# Nanobody substitutions against a Bacteroidales zinc D-Ala-D-Ala carboxypeptidase

The starting design was a 123-residue nanobody (VHH), modelled with its three CDR loops against helices and adjoining loops near the N-terminus of a Bacteroidales zinc D-Ala-D-Ala carboxypeptidase. All structures and outcomes here were computed from predicted interfaces, and none was measured.

Target sequence: MTPNFPLAELLRSPTAQFHSVSNLPGMDELNALMDLAVYLLQPLRNAAGCPVTVTSGYRSPQLNKIVNGAKNSQHMKGQAADCTAPCGADRLLDILQSLNIPFDQAILYRKRNFLHLSYNPSNNRRQIIIKK

Starting nanobody: QVQLVESGGGLVQAGGSLRLSCAASESIDNFYFIGWFRQAPGPEREFVATIVRDIDIAYYRNSVKGRFTISRDNAKNTVYLQMNNMKPEDTAVYYCAAPRGYARFKAEGFAYWGQGTQVTVSS

A model of the two together, with the target as the first chain:
């Protein structure tokens, strides 16, 4: 994908391995993951100056059901990634806003300290949601 | 700059097999993905198969799924297309192609193309 976001990281799922379910994208989802990495994740990582780790990227429909994901989750479309970083999810959100990096949705989970990010080239809403 | 050279084409009877090779002038790891397209008389070039770097995932046109297998040999800078149970509709010029950088899985996103190798399947 990009220097800091290989496809393997965007597909990695210990949950899928534990349940022996496939987590492989189709071509449309692969194209969406490429856009997500190139236009959102890599620019954010460059600006943060610290490692940004994808803890949940692409989810197959089977995997999404297992983790009780939303019915229309952008993870199933290859459009979303849940991210952590040593600098903290709050800092990632600040950088995202200050540098006008394109995004559709950013959901900050403060207690668990991670940032859900999505990219949709046909509709980047820049929607920000803060959760406890 | 980047050169792709196809080989292994020819005439085969229906139900037969052929193996195409695509030799690259530089490391095939330089391409995020590399693949095969084909062109029959008249129609535009159609996607056949691609293999993605990083992990061994291959994508196929539905009409060849289960019959064709794409693979790579990084040591030889070569991508292969094993074509089994061939049908007359597989008759085409087969092209190896690669993108210049980030690109989507569409012919428009491929910058480097070989000269093509003719595959003819007789009934």
């Amino acid at each position: 994908m990009t220097p800091n976001f290989p496809l393997a990281e965007l597909l990695r799922s210990p949950t899928a391995q534990f349940h022996s379910v496939s987590n492989l994208p189709g071509m449309d989802e692969l194209n969406a993951l490429m856009d997500l990495a190139v236009y959102l994740l890599q620019p954010l990582r460059n600006a943060a100056g610290c490692p940004v780790t994808v803890t949940s990227g692409y989810r197959s429909p089977q995997l999404n059901k297992i983790v009780n994901g939303a019915k229309n989750s952008q993870h199933m479309k290859g459009q979303a990634a849940d991210c952590t970083a040593p600098c903290g999810a709050d800092r990632l959100l600040d950088i995202l806003q200050s540098l006008n990096i394109p995004f559709d949705q950013a959901i900050l989970y403060r207690k668990r300290n991670f940032l859900h990010l999505s990219y949709n080239p046909s509709n980047n809403r820049r929607q920000i949601i803060i959760k406890k | 700059q980047v050169q792709l050279v196809e080989s292994g084409g020819g005439l085969v009877q229906a139900g037969g097999s052929l193996r195409l090779s695509c030799a690259a002038s530089e490391s095939i790891d330089n391409f995020y993905f590399i693949g095969w397209f084909r062109q029959a008389p008249g129609p535009e070039r159609e996607f056949v198969a691609t293999i993605v770097r990083d992990i061994d995932i291959a994508y196929y046109r539905n009409s060849v799924k289960g019959r064709f297998t794409i693979s790579r040999d990084n040591a030889k800078n070569t991508v292969y297309l094993q074509m089994n149970n061939m049908k007359p509709e597989d008759t085409a010029v087969y092209y190896c192609a690669a993108p210049r950088g980030y690109a989507r899985f569409k012919a428009e996103g491929f910058a480097y193309w070989g000269q093509g190798t003719q595959v003819t399947v007789s009934s």

Numbering runs sequentially along each chain, with no antibody scheme. CDR1 touched target Met1 and Met34, while CDR2 ran from target Leu7 and Ala8 to the loop at Leu24 to Gly26. CDR3 lay along the target helix spanning Met27 to Val38, and framework Phe47 also met target Met27. Each step modified the template, meaning the best design so far.

Step 1. R53I/D54E changed CDR2, where Arg53 had no steady contact and Asp54 hydrogen-bonded to the backbone of target Leu7. The mutant was predicted to bind more avidly and became the template. Ile53 made no steady contact either, but Glu54 bonded to the backbone of target Met1 and Leu7 and rested against Pro6 and Leu7. Binder Tyr102 gained target Met1 and Thr2 while losing its hydrogen bond to Asp35. Glutamate's longer reach plausibly helped, although the substitutions were not separated.

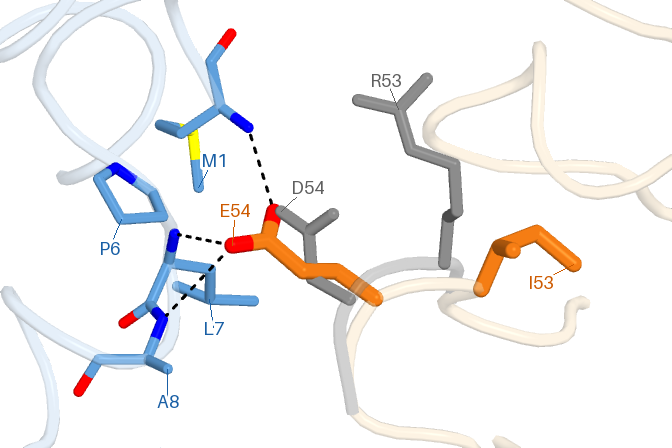
R53I/D54E near target Met1, Pro6, Leu7 and Ala8, with old side chains gray, new ones orange and target residues blue. These views use one predicted model apiece and draw its polar contacts as dashes; some don't hold up in repeat predictions, and the text doesn't count them.

Step 2. Y32F/E54K replaced CDR1 Tyr32, which touched target Met1, and the backbone-bonding Glu54. Predicted binding strength shrank sharply, and the template stood. No reliable pose emerged. Target Leu7 begins a helix, where exposed backbone NH groups generally welcome a carboxylate, so lysine was the likelier culprit.

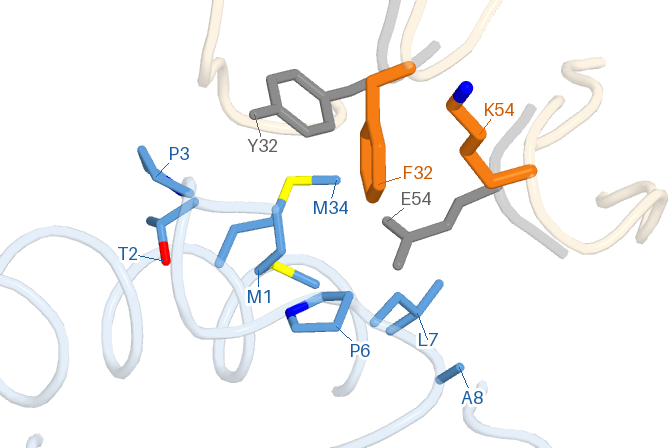
Y32F/E54K with target Met1, Thr2, Pro3, Pro6, Leu7, Ala8 and Met34.

Step 3. D29S/Y32L altered CDR1, where Asp29 had no lasting contact and Tyr32 lay against target Met1. The mutant looked like an improvement in the prediction, and both substitutions were kept. Ser29 stayed clear of the interface, and Leu32 retained target Met1. Binder Tyr102 recovered its bond to target Asp35 and released Thr2. A smaller residue 32 may have let the loops settle, but Ser29 could also have contributed.

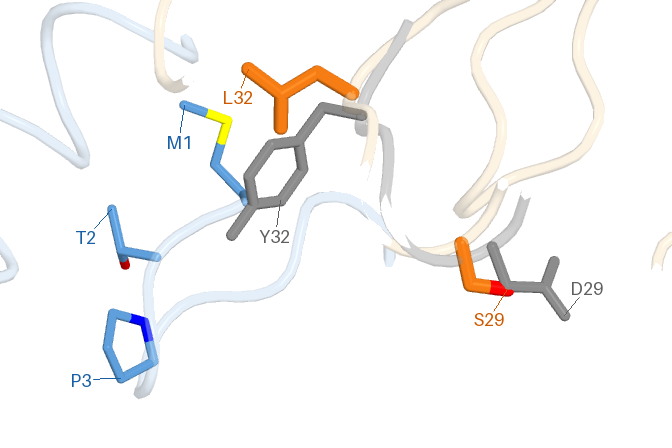
D29S/Y32L beside target Met1, Thr2 and Pro3.

Step 4. E54Y/Y102I replaced Glu54, by then bonded to the backbone of target Met1, Leu7 and Ala8, and CDR3 Tyr102, which touched target Met1, Met34 and Val38 and bonded to Asp35. The variant was predicted to be strongly affinity-lowering and was dropped. It could not be placed confidently on the target. Tyrosine probably could not reproduce the carboxylate's hold on the helix end.

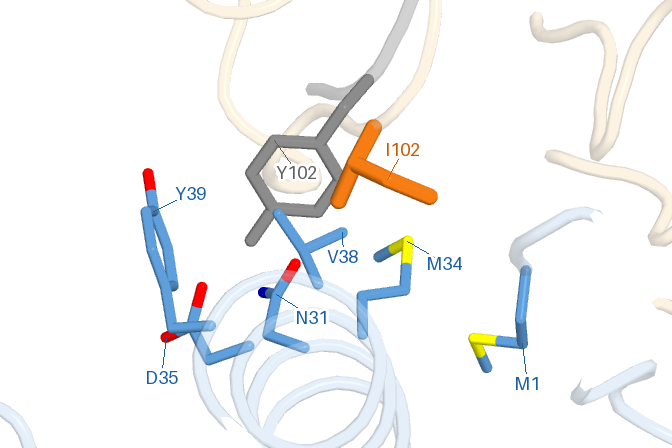
Y102I with target Met1, Asn31, Met34, Asp35, Val38 and Tyr39.

Step 5. Y102L/R104D changed both CDR3 partners of target Asp35, the hydrogen-bonding Tyr102 and the salt-bridging Arg104. The mutant was expected to bind far less avidly and was discarded. Its placement was too uncertain to assign contacts. An aspartate facing target Asp35 would likely be repelled, and leucine could supply no compensating hydrogen bond.

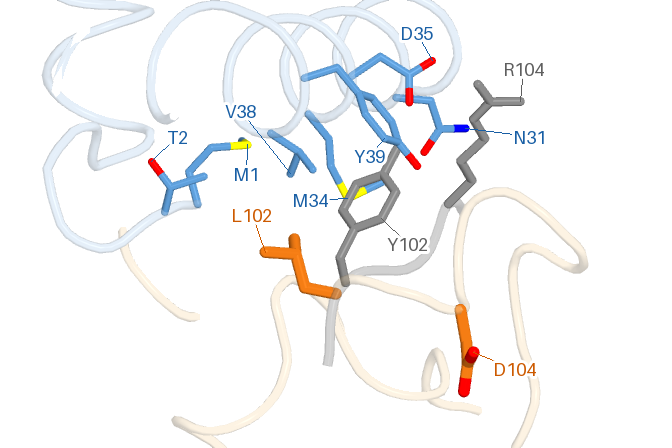
Y102L/R104D with target Met1, Thr2, Asn31, Met34, Asp35, Val38 and Tyr39.

Step 6. Y59K replaced a CDR2 tyrosine that bonded to the backbone of target Pro25 and lay across Gly26, Met27 and Leu30. Computed binding strength fell steeply, so Tyr59 stayed. Lysine kept only target Gly26 and Met27. Binder Glu54 also lost target Pro6 and its bond to Leu7, while binder Ile55 traded Ala8 for Leu11. This single substitution suggested that the tyrosine ring and hydroxyl helped seat the whole of CDR2.

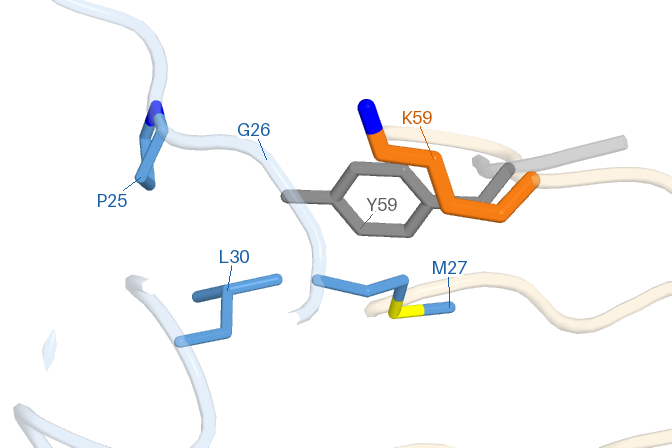
Y59K beside target Pro25, Gly26, Met27 and Leu30.

Step 7. Y102N/R104N replaced the tyrosine spanning target Met1, Met34, Asp35 and Val38 and the arginine paired with Asp35. In the model it looked like a step backward, and it was not kept. Asn102 bonded to the backbone of target Met1 and touched Val38, while Asn104 only grazed target Asn31 and Met34. Neither engaged Asp35, and these short side chains presumably covered the helix poorly.

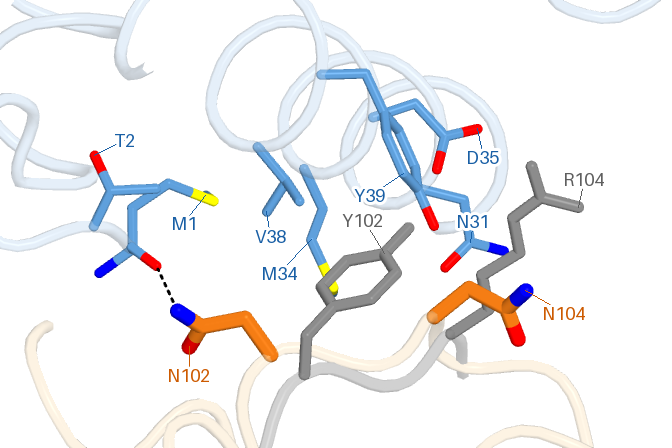
Y102N/R104N with target Met1, Thr2, Asn31, Met34, Asp35, Val38 and Tyr39.

Step 8. L32N/E54D replaced Leu32, which touched target Met1, and shortened the acid bonded to the backbone of target Met1, Leu7 and Ala8. Predicted to lower affinity greatly, the variant was set aside. Asn32 gained a bond to the backbone of target Met1, but Asp54 merely brushed Pro6, Leu7 and Ala8. As in step 1, length seemed to matter alongside charge, though the polar residue 32 may have shared the blame.

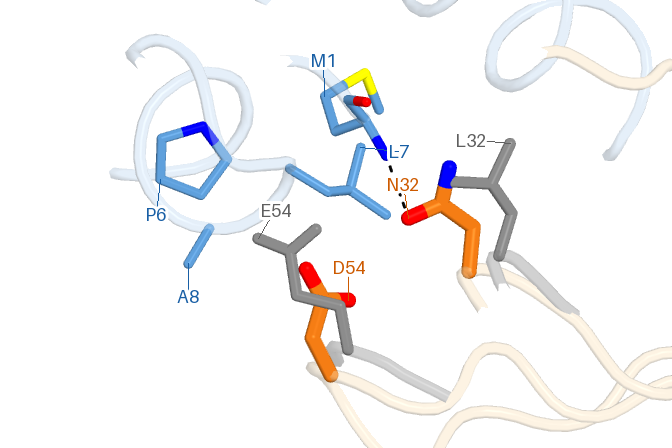
L32N/E54D near target Met1, Pro6, Leu7 and Ala8.

Step 9. L32I/Y102I replaced two residues touching target Met1, with Tyr102 also reaching Met34, Asp35 and Val38. The mutant was expected to bind about as well as the template, which was retained. Ile32 skimmed target Met1 and Met34, and Ile102 held Met34 and Val38 without bonding to Asp35. Nonpolar contact apparently sufficed at 102, pointing to E54Y as the main problem in step 4.

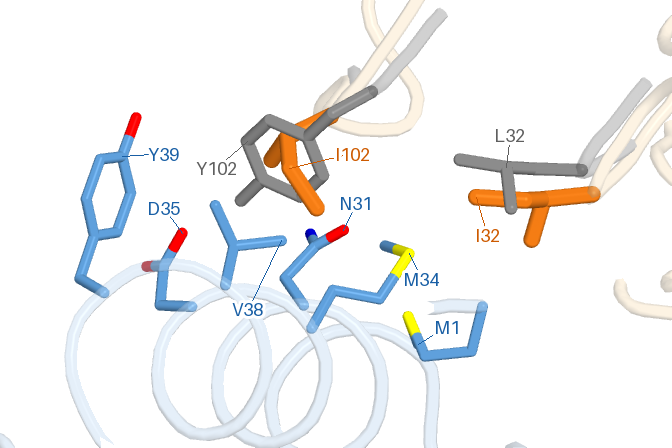
L32I/Y102I with target Met1, Asn31, Met34, Asp35, Val38 and Tyr39.

Step 10. P99A replaced a CDR3 proline with no steady target contact. Predicted binding strength grew, and the variant became the template. Ala99 also stayed off the target. Binder Ile55 gained target Leu11, and binder Phe105 exchanged its backbone hydrogen bond to target Asn31 for packing against that residue. Removing proline may have relaxed the loop, but the contacts did not clearly explain the gain.

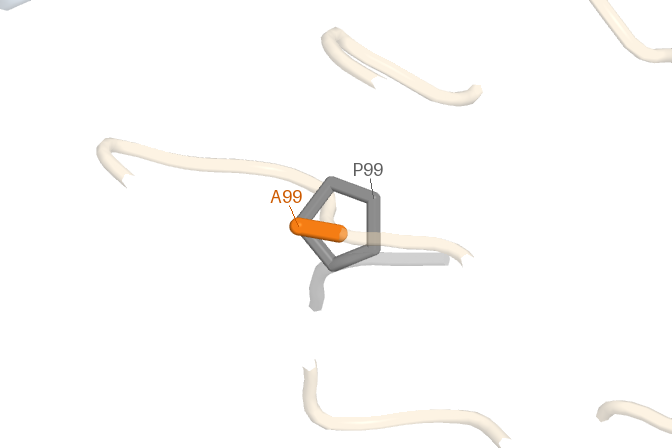
P99A, with the old binder laid onto the new pose and no target residue close enough to draw.

Step 11. L32F/I57V changed Leu32, by then barely reaching target Met1, and CDR2 Ile57, which rested on target Leu24. The mutant looked like a computed improvement, and both substitutions were carried forward. Phe32 lightly touched target Met1 and Leu7, Val57 kept Leu24, and binder Glu54 lost its bond to Met1. These small shifts left the cause unclear, but tolerance of Phe32 further implicated E54K in step 2.

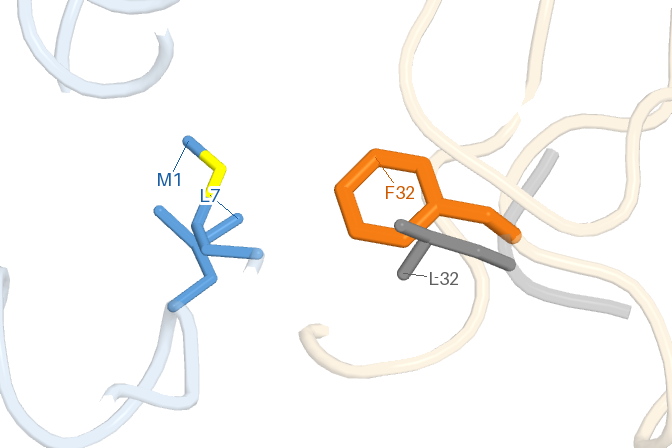
L32F beside target Met1 and Leu7.

Step 12. E54F/F105Y replaced Glu54, bonded to the backbone of target Leu7 and Ala8, and CDR3 Phe105, which lay against target Met27, Leu30 and Asn31. The prediction marked the variant as severely affinity-lowering, and the template remained. No dependable pose was found. Phenylalanine's inability to bond to the helix end could explain this, leaving the effect of the added hydroxyl at 105 unknown.

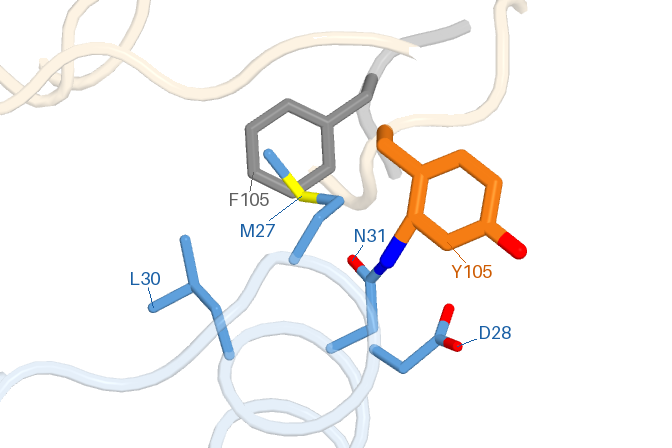
F105Y with target Met27, Asp28, Leu30 and Asn31.

Step 13. E54Y/Y102S removed the same glutamate and the tyrosine then covering target Met34 and Val38. The mutant was predicted to bind much less avidly and was rejected. Tyr54 touched only target Ala8, and Ser102 only target Met34. Lost backbone bonds and reduced nonpolar coverage may both have contributed.

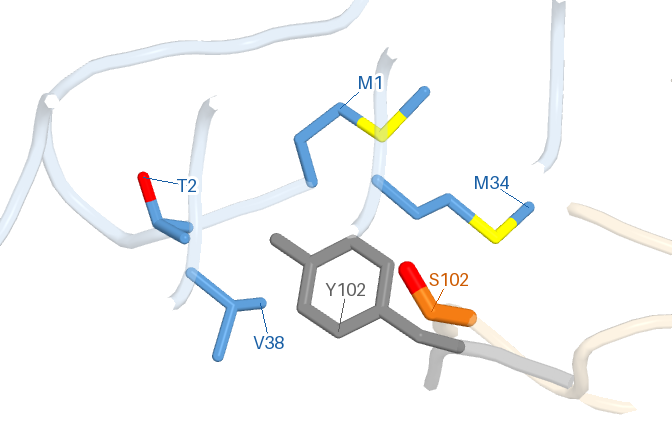
Y102S near target Met1, Thr2, Met34 and Val38.

Step 14. F105N replaced the ring lying on target Met27, Leu30 and Asn31. Modelled binding strength shrank greatly, and Phe105 was kept. Asparagine reached only target Met27, although binder Phe33 picked up Leu30. This largely nonpolar patch appeared to need a big hydrophobic side chain.

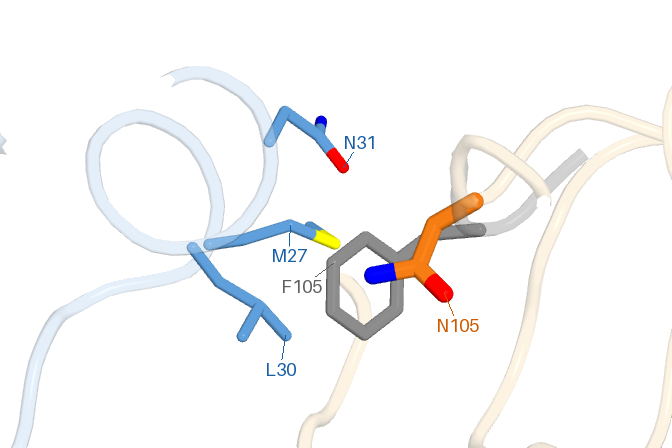
F105N beside target Met27, Leu30 and Asn31.

Step 15. R104Y replaced the arginine that touched target Asn31 and formed a salt bridge with Asp35. The mutant looked like an improvement in the model and became the template. Tyr104 lay along target Asn31, Met34 and Asp35 and hydrogen-bonded to Asp35, while binder Tyr102 gained a bond to the backbone of target Leu30. Broader coverage with a hydrogen-bond donor apparently outweighed the lost charge pairing.

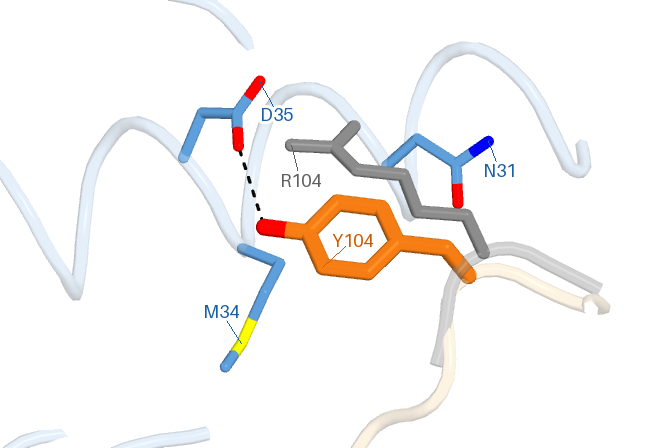
R104Y against target Asn31, Met34 and Asp35.

The best design carried D29S/Y32F/R53I/D54E/I57V/P99A/R104Y. It had a confidently modelled interface and was predicted to bind far better than the start.

Final nanobody: QVQLVESGGGLVQAGGSLRLSCAASESISNFFFIGWFRQAPGPEREFVATIVIEIDVAYYRNSVKGRFTISRDNAKNTVYLQMNNMKPEDTAVYYCAAARGYAYFKAEGFAYWGQGTQVTVSS

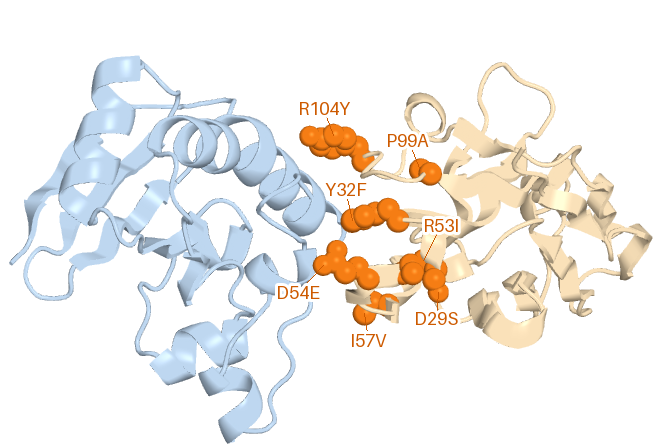
The final complex, with the target pale blue, the binder pale orange and side chains that differ from the start as orange spheres.

For this target, the predictions favored glutamate at binder position 54, reaching the backbone of target Leu7 and Ala8. Every variant that replaced it with aspartate, lysine or an aromatic residue fared much worse, though each carried a second substitution. They also favored Tyr59 against target Pro25 to Leu30 and Phe105 over target Met27 and Leu30, where lysine and asparagine, respectively, were each costly alone.

Binder position 104 suited a large hydrogen-bond donor for target Asp35, with tyrosine preferred to arginine. Position 102 suited hydrophobic bulk near target Met34. Isoleucine was tolerated there in one pairing, while the final tyrosine also bonded to target Leu30 and Asn31. Nonpolar residues at binder 32, 47, 55 and 57 supplied the surrounding contacts, and alanine beat proline at 99. The predictions argued against an acid facing target Asp35 and against small polar side chains along that helix.